# Side-chain replacements in a nanobody against a TIGR04076 family protein

The starting design was a 114-residue nanobody (VHH) modelled against a TIGR04076 family protein from an unclassified Candidatus Bathyarchaeota archaeon. All structures and binding outcomes were computed, and none was measured.

Target sequence: MKSYKLIGKIVKVEGECVARHHIGEEFDLTLYSEKADKFPRTPNVCGFLYNAIFPYLVALQFGGVFSWEKDKDKFLAGCPDNYKVVIEIRRVRT

Starting binder sequence: DVQLQESGGGLVQAGGSLRLSCAASGSVRSFLVMGWWRQAPGKEREFVARIDILGNTYLADSVKGRFTISIDSAENTLALQMNRLKPEDTAVYYCFAFGRGLYWGQGTQVTVSS

Numbering runs sequentially along each chain, without an antibody scheme. Binder V33, F47, Y58, F96, F98 and L102 gathered around W68 in a target loop, and binder R50 formed a salt bridge with the neighbouring E69. Binder L32, D52, I53 and L54 covered a largely hydrophobic target surface including V11, L76, A77, Y83 and V86. Each trial was compared with the baseline, the best design up to that point.

## Trial 1: S30Y/L54V/Y58L/R100N

These replacements likely made the binder neither tighter nor looser. In CDR2, the smaller V54 lost target L76, while L58 kept target K70 but lost W68 and E69. Binder Y30 packed against target N82, N100 added a hydrogen bond to target Y83, and R29 gained a salt bridge with target E14. Gains and losses may have cancelled, and the baseline stayed.

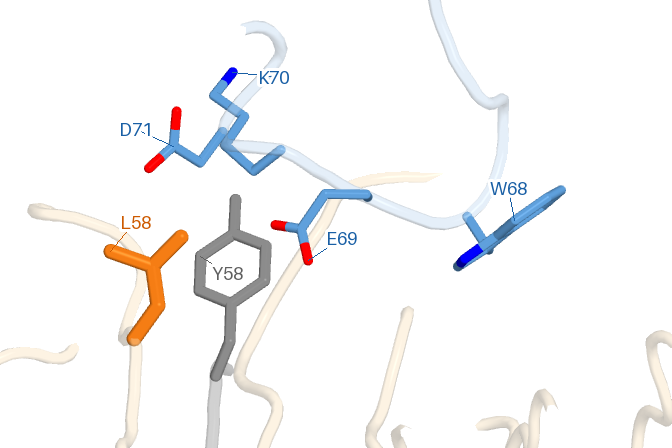
Y58L near target W68, E69 and K70, with the old side chain gray, the new one orange and target residues blue. Dashes in these pictures mark polar contacts in a single prediction; the text counts only contacts that most of the models share.

## Trial 2: S30Y/F96R

For S30Y/F96R, binding was expected to fall. The variant could not be placed reliably on the target. Binder F96 had packed against target W68, and a charged arginine may have suited that aromatic contact poorly. Y30 had been tolerated in trial 1, which cast more suspicion on R96 without isolating it.

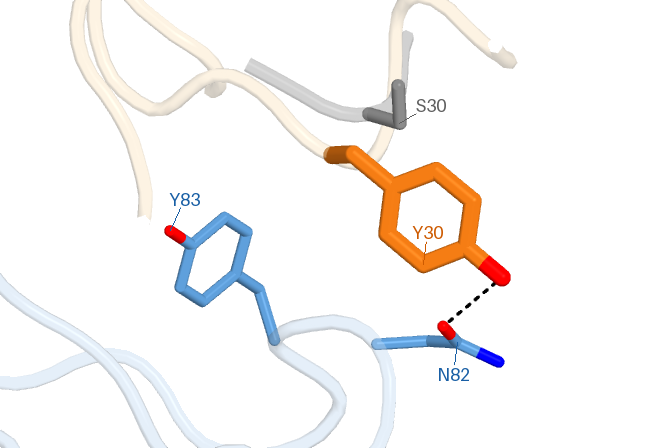
S30Y beside target N82 and Y83.

## Trial 3: F98R/L102P

The predicted outcome for this CDR3 pair was a gain. Binder F98 had packed against target Y56, W68 and F75. R98 kept the latter two and added a salt bridge with target E69 and a hydrogen bond to the target's L76 backbone. Arginine plausibly suited this spot because its stem can pack while its charged tip reaches polar partners.

P102 still touched target W68, and the pose shifted, bringing binder W37 onto W68 and F47 onto target K70. Both replacements entered the baseline, with their contributions unseparated.

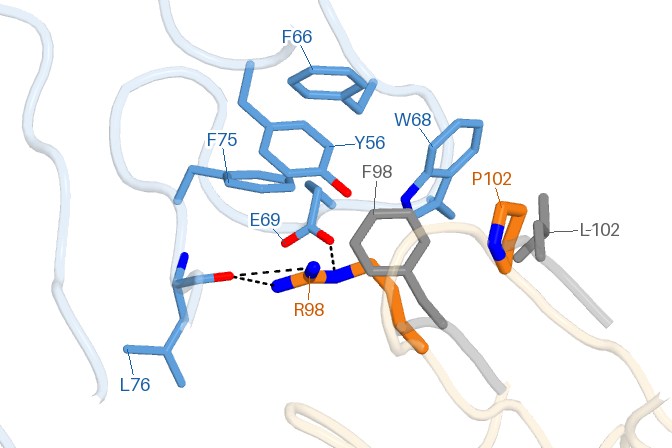
F98R/L102P with target Y56, W68, E69, F75 and L76.

## Trial 4: D52N/R98L/R100I/P102L

With these replacements included, the binder was predicted to fall far short of the baseline. No dependable pose emerged. Leucine could supply neither the salt bridge nor the side-chain hydrogen bond of binder R98, a plausible cause. However, the other changes affected contacts with target L76, Y56 and W68.

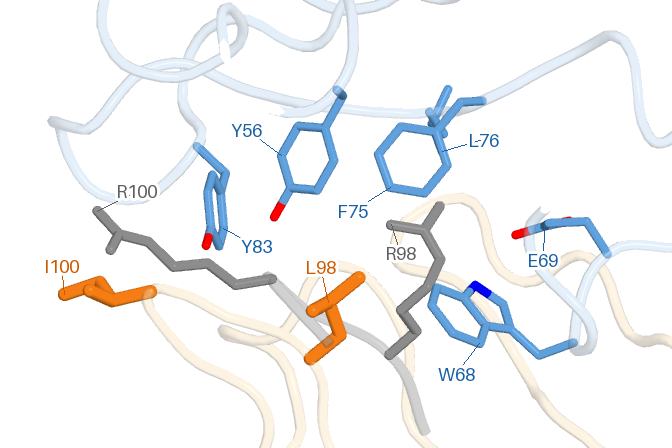
R98L and R100I among target Y56, W68, E69, F75, L76 and Y83.

## Trial 5: L32Y/R50Y

In the computational screen, L32Y/R50Y was predicted to weaken binding. Binder Y32 in CDR1 gained target L76 and a hydrogen bond to the G78 backbone, but lost V86. Y50 exchanged the salt bridge with target E69 for packing against K70, and binder R98 lost its packing on target W68 and E69. The two rings may have unsettled neighbouring contacts.

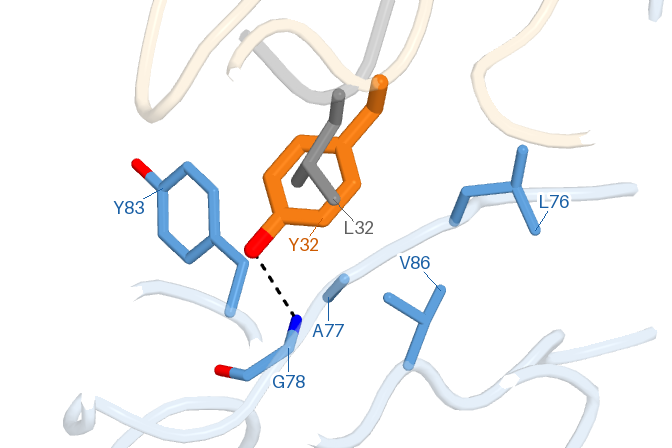
L32Y against target L76, A77, G78, Y83 and V86.

## Trial 6: S30L/L32I

Predicted affinity for S30L/L32I was essentially unaltered. Binder L30, like the serine before it, only grazed target Y83. I32 kept target A77 and Y83 and traded V86 for L76, apparently an even exchange of hydrophobic contacts. The pair was not adopted here.

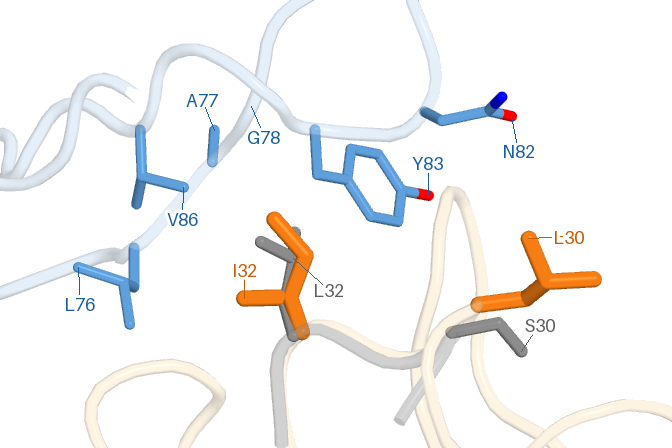
S30L/L32I near target L76, A77, N82, Y83 and V86.

## Trial 7: Y58E/P102D

Y58E/P102D likely made a looser binder than the baseline. Binder E58 lay against target K70 without forming a salt bridge, and D102 kept only marginal contact with target W68, a poor partner for a carboxylate. Binder R98 also lost its packing on target E69, and R100 its backbone hydrogen bond to target Y56, suggesting a disturbed CDR3.

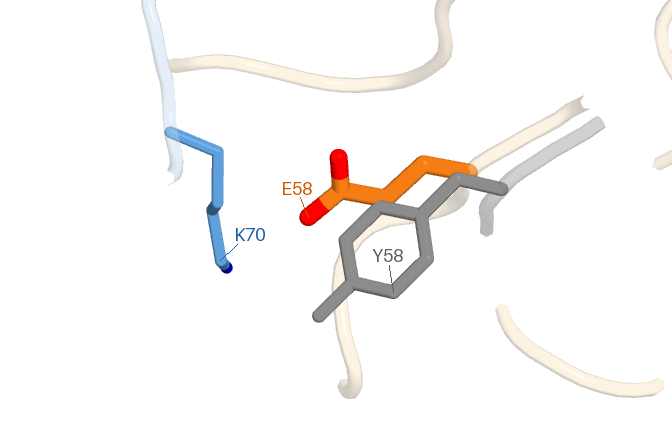
Y58E beside target K70.

## Trial 8: R98H/P102R

For R98H/P102R, binding was expected to drop. The modelled placement was uncertain. Histidine is shorter than arginine and mostly neutral, so it probably could not reproduce binder R98's links to target E69 and L76. The simultaneous loss of the proline beside target W68 may also have mattered.

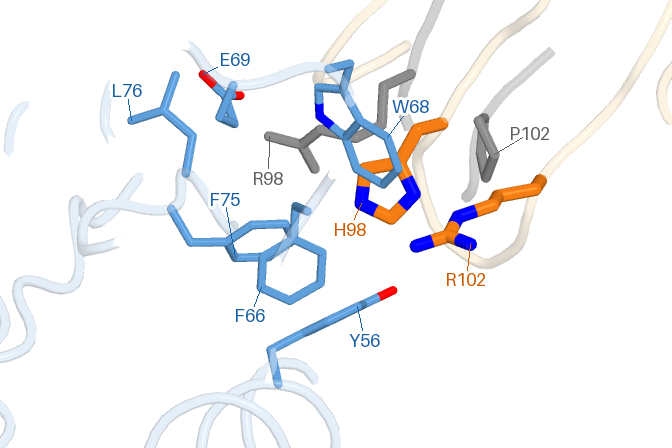
R98H/P102R with target W68, E69, F75 and L76.

## Trial 9: S30V/L32A/G99T/P102W

The predicted outcome for this set was a large loss. Without a credible pose, the cause remained open. Alanine shortened binder L32, which had packed on target A77, Y83 and V86, while threonine and tryptophan added bulk to CDR3 and could have altered its shape.

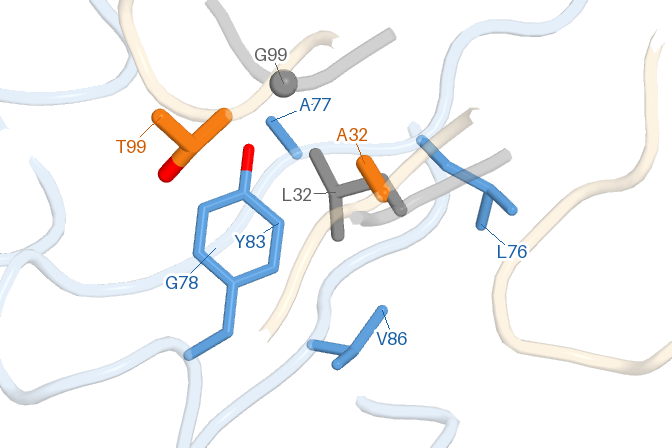
L32A and G99T near target L76, A77, Y83 and V86.

## Trial 10: R98T/P102L

Carrying R98T/P102L, the binder was predicted to underperform the baseline by a wide margin. Its position on the target was unresolved. Leucine at binder position 102 had been compatible with the starting pose, so suspicion fell mainly on threonine, which is uncharged and probably too short to span target E69 and L76.

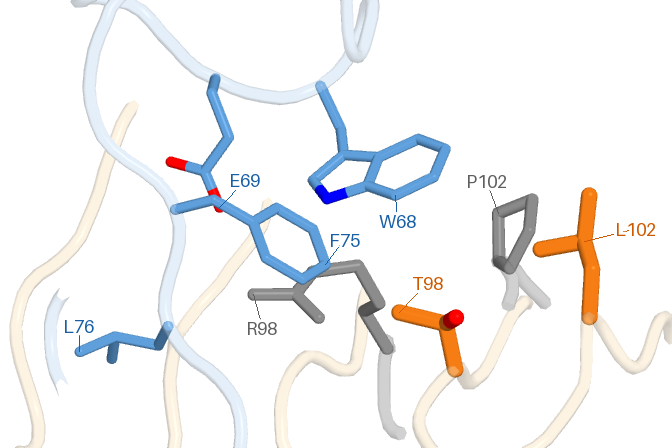
R98T/P102L with target W68, E69, F75 and L76.

## Trial 11: S30Y/L54F

The screen predicted that S30Y/L54F would weaken binding greatly. No reliable complex was obtained. Binder L54 had rested on V11 and K12 in a target strand, where valine had been tolerated but a phenyl ring may have been too large. A contribution from Y30 could not be excluded.

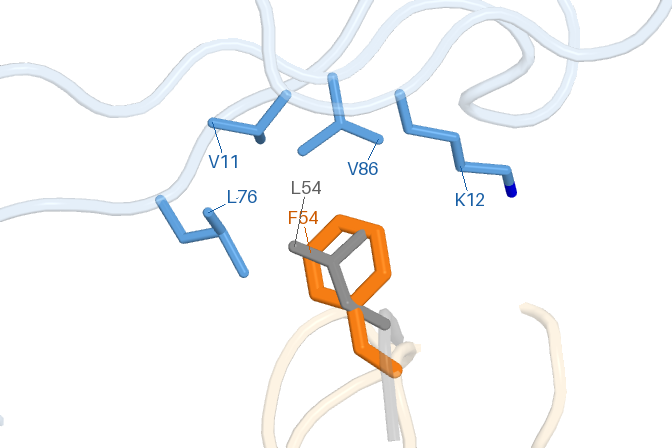
L54F against target V11, K12, L76 and V86.

## Trial 12: D52G/Y58L

Predicted affinity for this CDR2 pair was compromised. Binder L58 still packed against target K70, as tyrosine had, but G52 lost the aspartate's contact with target L76. That missing contact, or the added flexibility of glycine, could explain the decline.

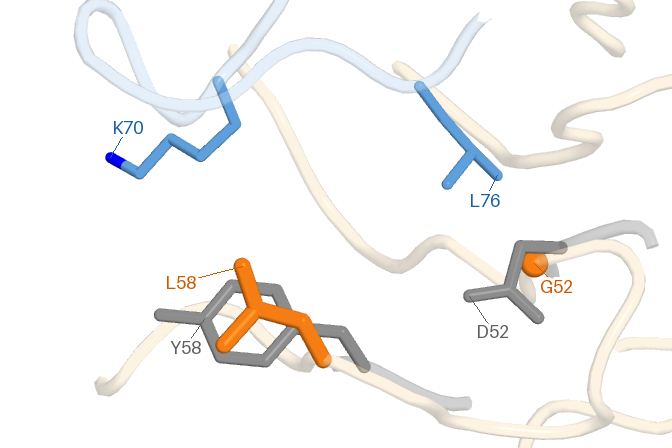
D52G/Y58L with target K70 and L76.

## Trial 13: S30V/L32F/I53V/R98W

These replacements likely made a much looser binder. The pose was too uncertain to interpret. Tryptophan removed the charge that binder R98 had offered target E69, while F32 enlarged and V53 shortened two side chains that had packed on target Y83 and V86. No single change could be blamed.

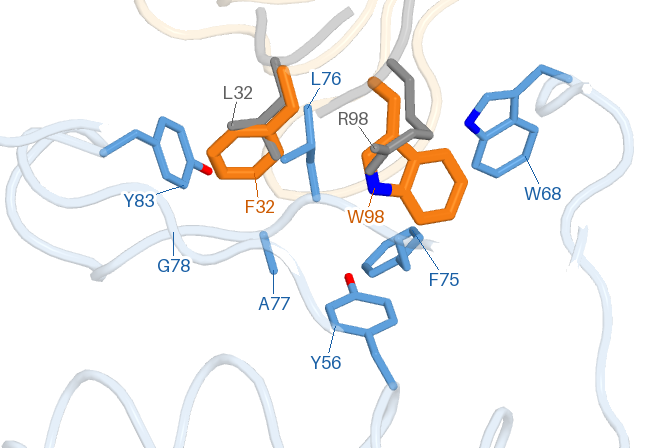
L32F and R98W among target W68, F75, L76, A77 and Y83.

## Trial 14: S30L/L32I/R50H/N56R

For this set, binding was expected to rise. Binder N56 had made no consistent target contact, whereas the longer, positive R56 formed a salt bridge with E88 on a target strand. H50 gave up the bridge to target E69 and packed on K70. Binder R98 kept its own bridge to E69 but lost target W68.

L30 and I32 behaved much as in trial 6, where they had been neutral on the same baseline. The gain therefore pointed to the CDR2 pair, most plausibly the new salt bridge. All four replacements were carried forward.

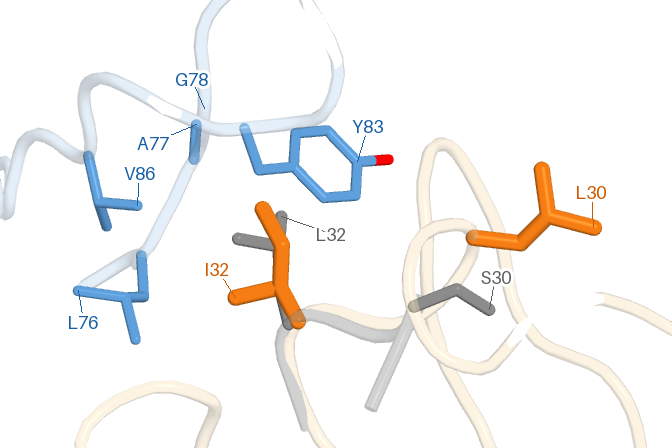
S30L and L32I near target L76, A77, Y83 and V86.

## Trial 15: L54Q/P102S

The predicted outcome for L54Q/P102S was a heavy loss. The binder had no well-defined placement. Both replacements put polar groups at nonpolar contacts, glutamine against target V11 and serine beside target W68, and either could have been responsible.

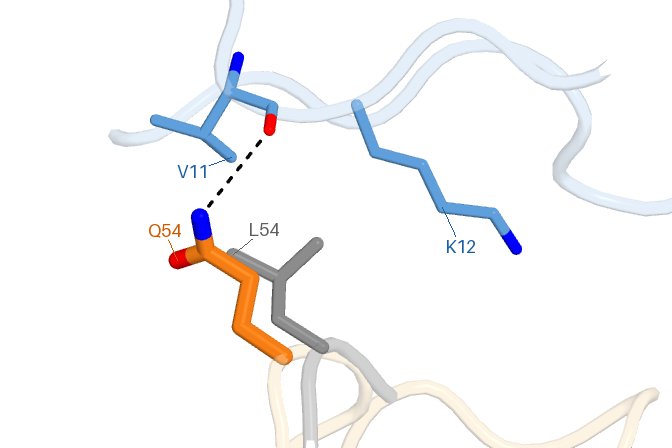
L54Q beside target V11 and K12.

## Trial 16: F31L/L54F

With F31L/L54F included, the binder was predicted to trail the baseline badly. Again no trustworthy pose was found. Binder F31 had only brushed target Y83, though it may have supported CDR1. The recurrence of F54 from trial 11 strengthened the inference that a ring fitted poorly against target V11 and K12.

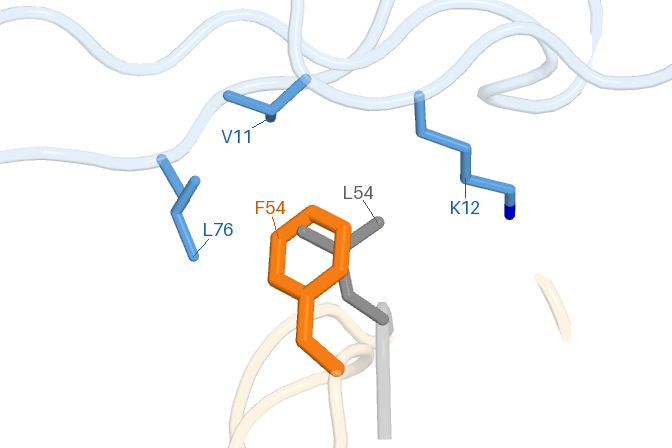
L54F with target V11, K12 and L76.

## Trial 17: F31L/R98G

In the screen, F31L/R98G was predicted to weaken binding severely. The variant could not be positioned with confidence. Glycine removed the entire binder side chain that had engaged target E69, F75 and L76. This was consistent with the other losses of R98, although L31 was never tested alone.

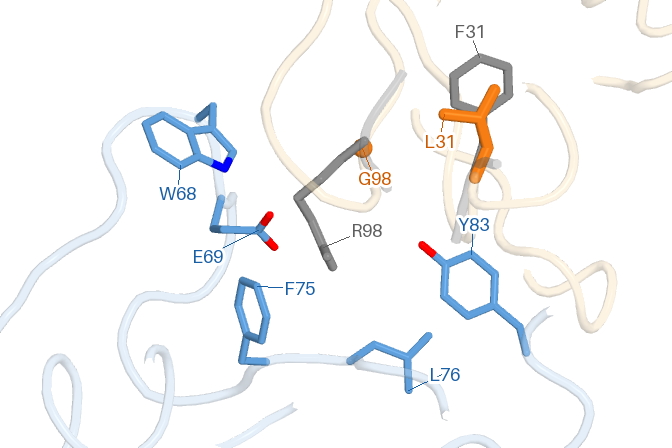
F31L/R98G laid onto the baseline pose, with target W68, E69, F75, L76 and Y83.

## Trial 18: F31W/Y58E

Predicted affinity for F31W/Y58E was improved. Binder E58 turned the tyrosine's packing against target K70 into a salt bridge. W31 still only grazed target Y83, but the neighbouring binder L30 now packed on target N82 and Y83.

Y58E had formed no such bridge in trial 7, alongside P102D on an earlier baseline, so any benefit appeared to depend on its surroundings. Both replacements were retained.

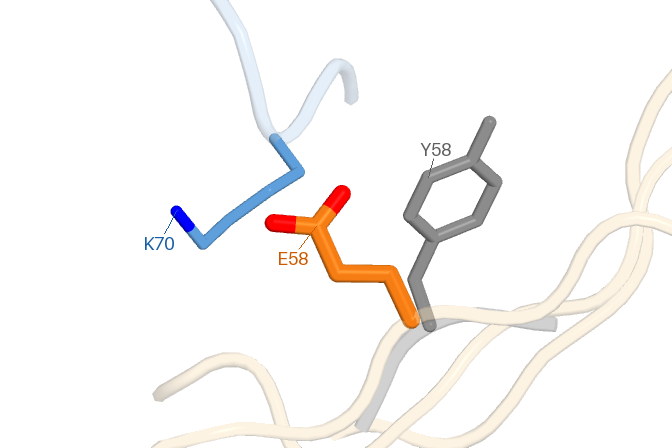
Y58E next to target K70.

## Final design and target preferences

The best design came from trial 18 and carried S30L/F31W/L32I/R50H/N56R/Y58E/F98R/L102P. It was predicted to bind far better than the starting design, with moderate confidence in the modelled interface.

Final binder sequence: DVQLQESGGGLVQAGGSLRLSCAASGSVRLWIVMGWWRQAPGKEREFVAHIDILGRTELADSVKGRFTISIDSAENTLALQMNRLKPEDTAVYYCFARGRGPYWGQGTQVTVSS

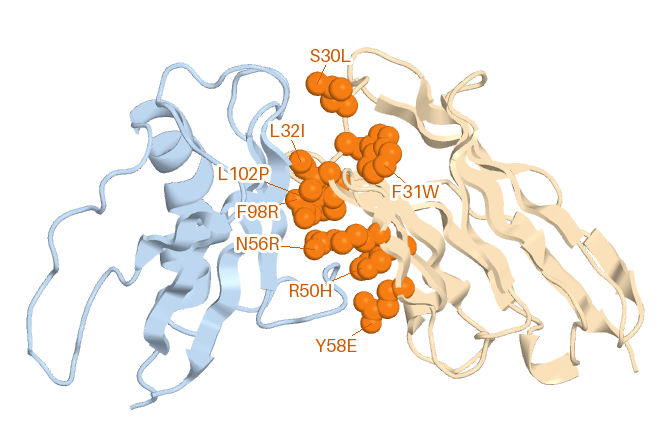
The final complex, with the target pale blue, the binder pale orange and side chains that differ from the start as orange spheres.

The predictions favored charged partners for three target residues: binder R98 for E69, R56 for E88 and E58 for K70. R98 had the most consistent support, since every variant that replaced it lost a reliable pose, though each carried other changes too.

Between these charges, the predictions favored nonpolar packing. Target W68 was met by binder W37, F96 and P102, and target V11, L76, Y83 and V86 by aliphatic side chains at binder positions 30, 32, 53 and 54. Binder D52 also packed on target L76, and the R100 backbone bonded to target Y56.

On the evidence of combined replacements, the predictions argued against aromatic rings at binder positions 32 and 54, alanine at 32, glycine at 52, glutamine at 54, and charged or polar residues at 96 and 102 beside target W68.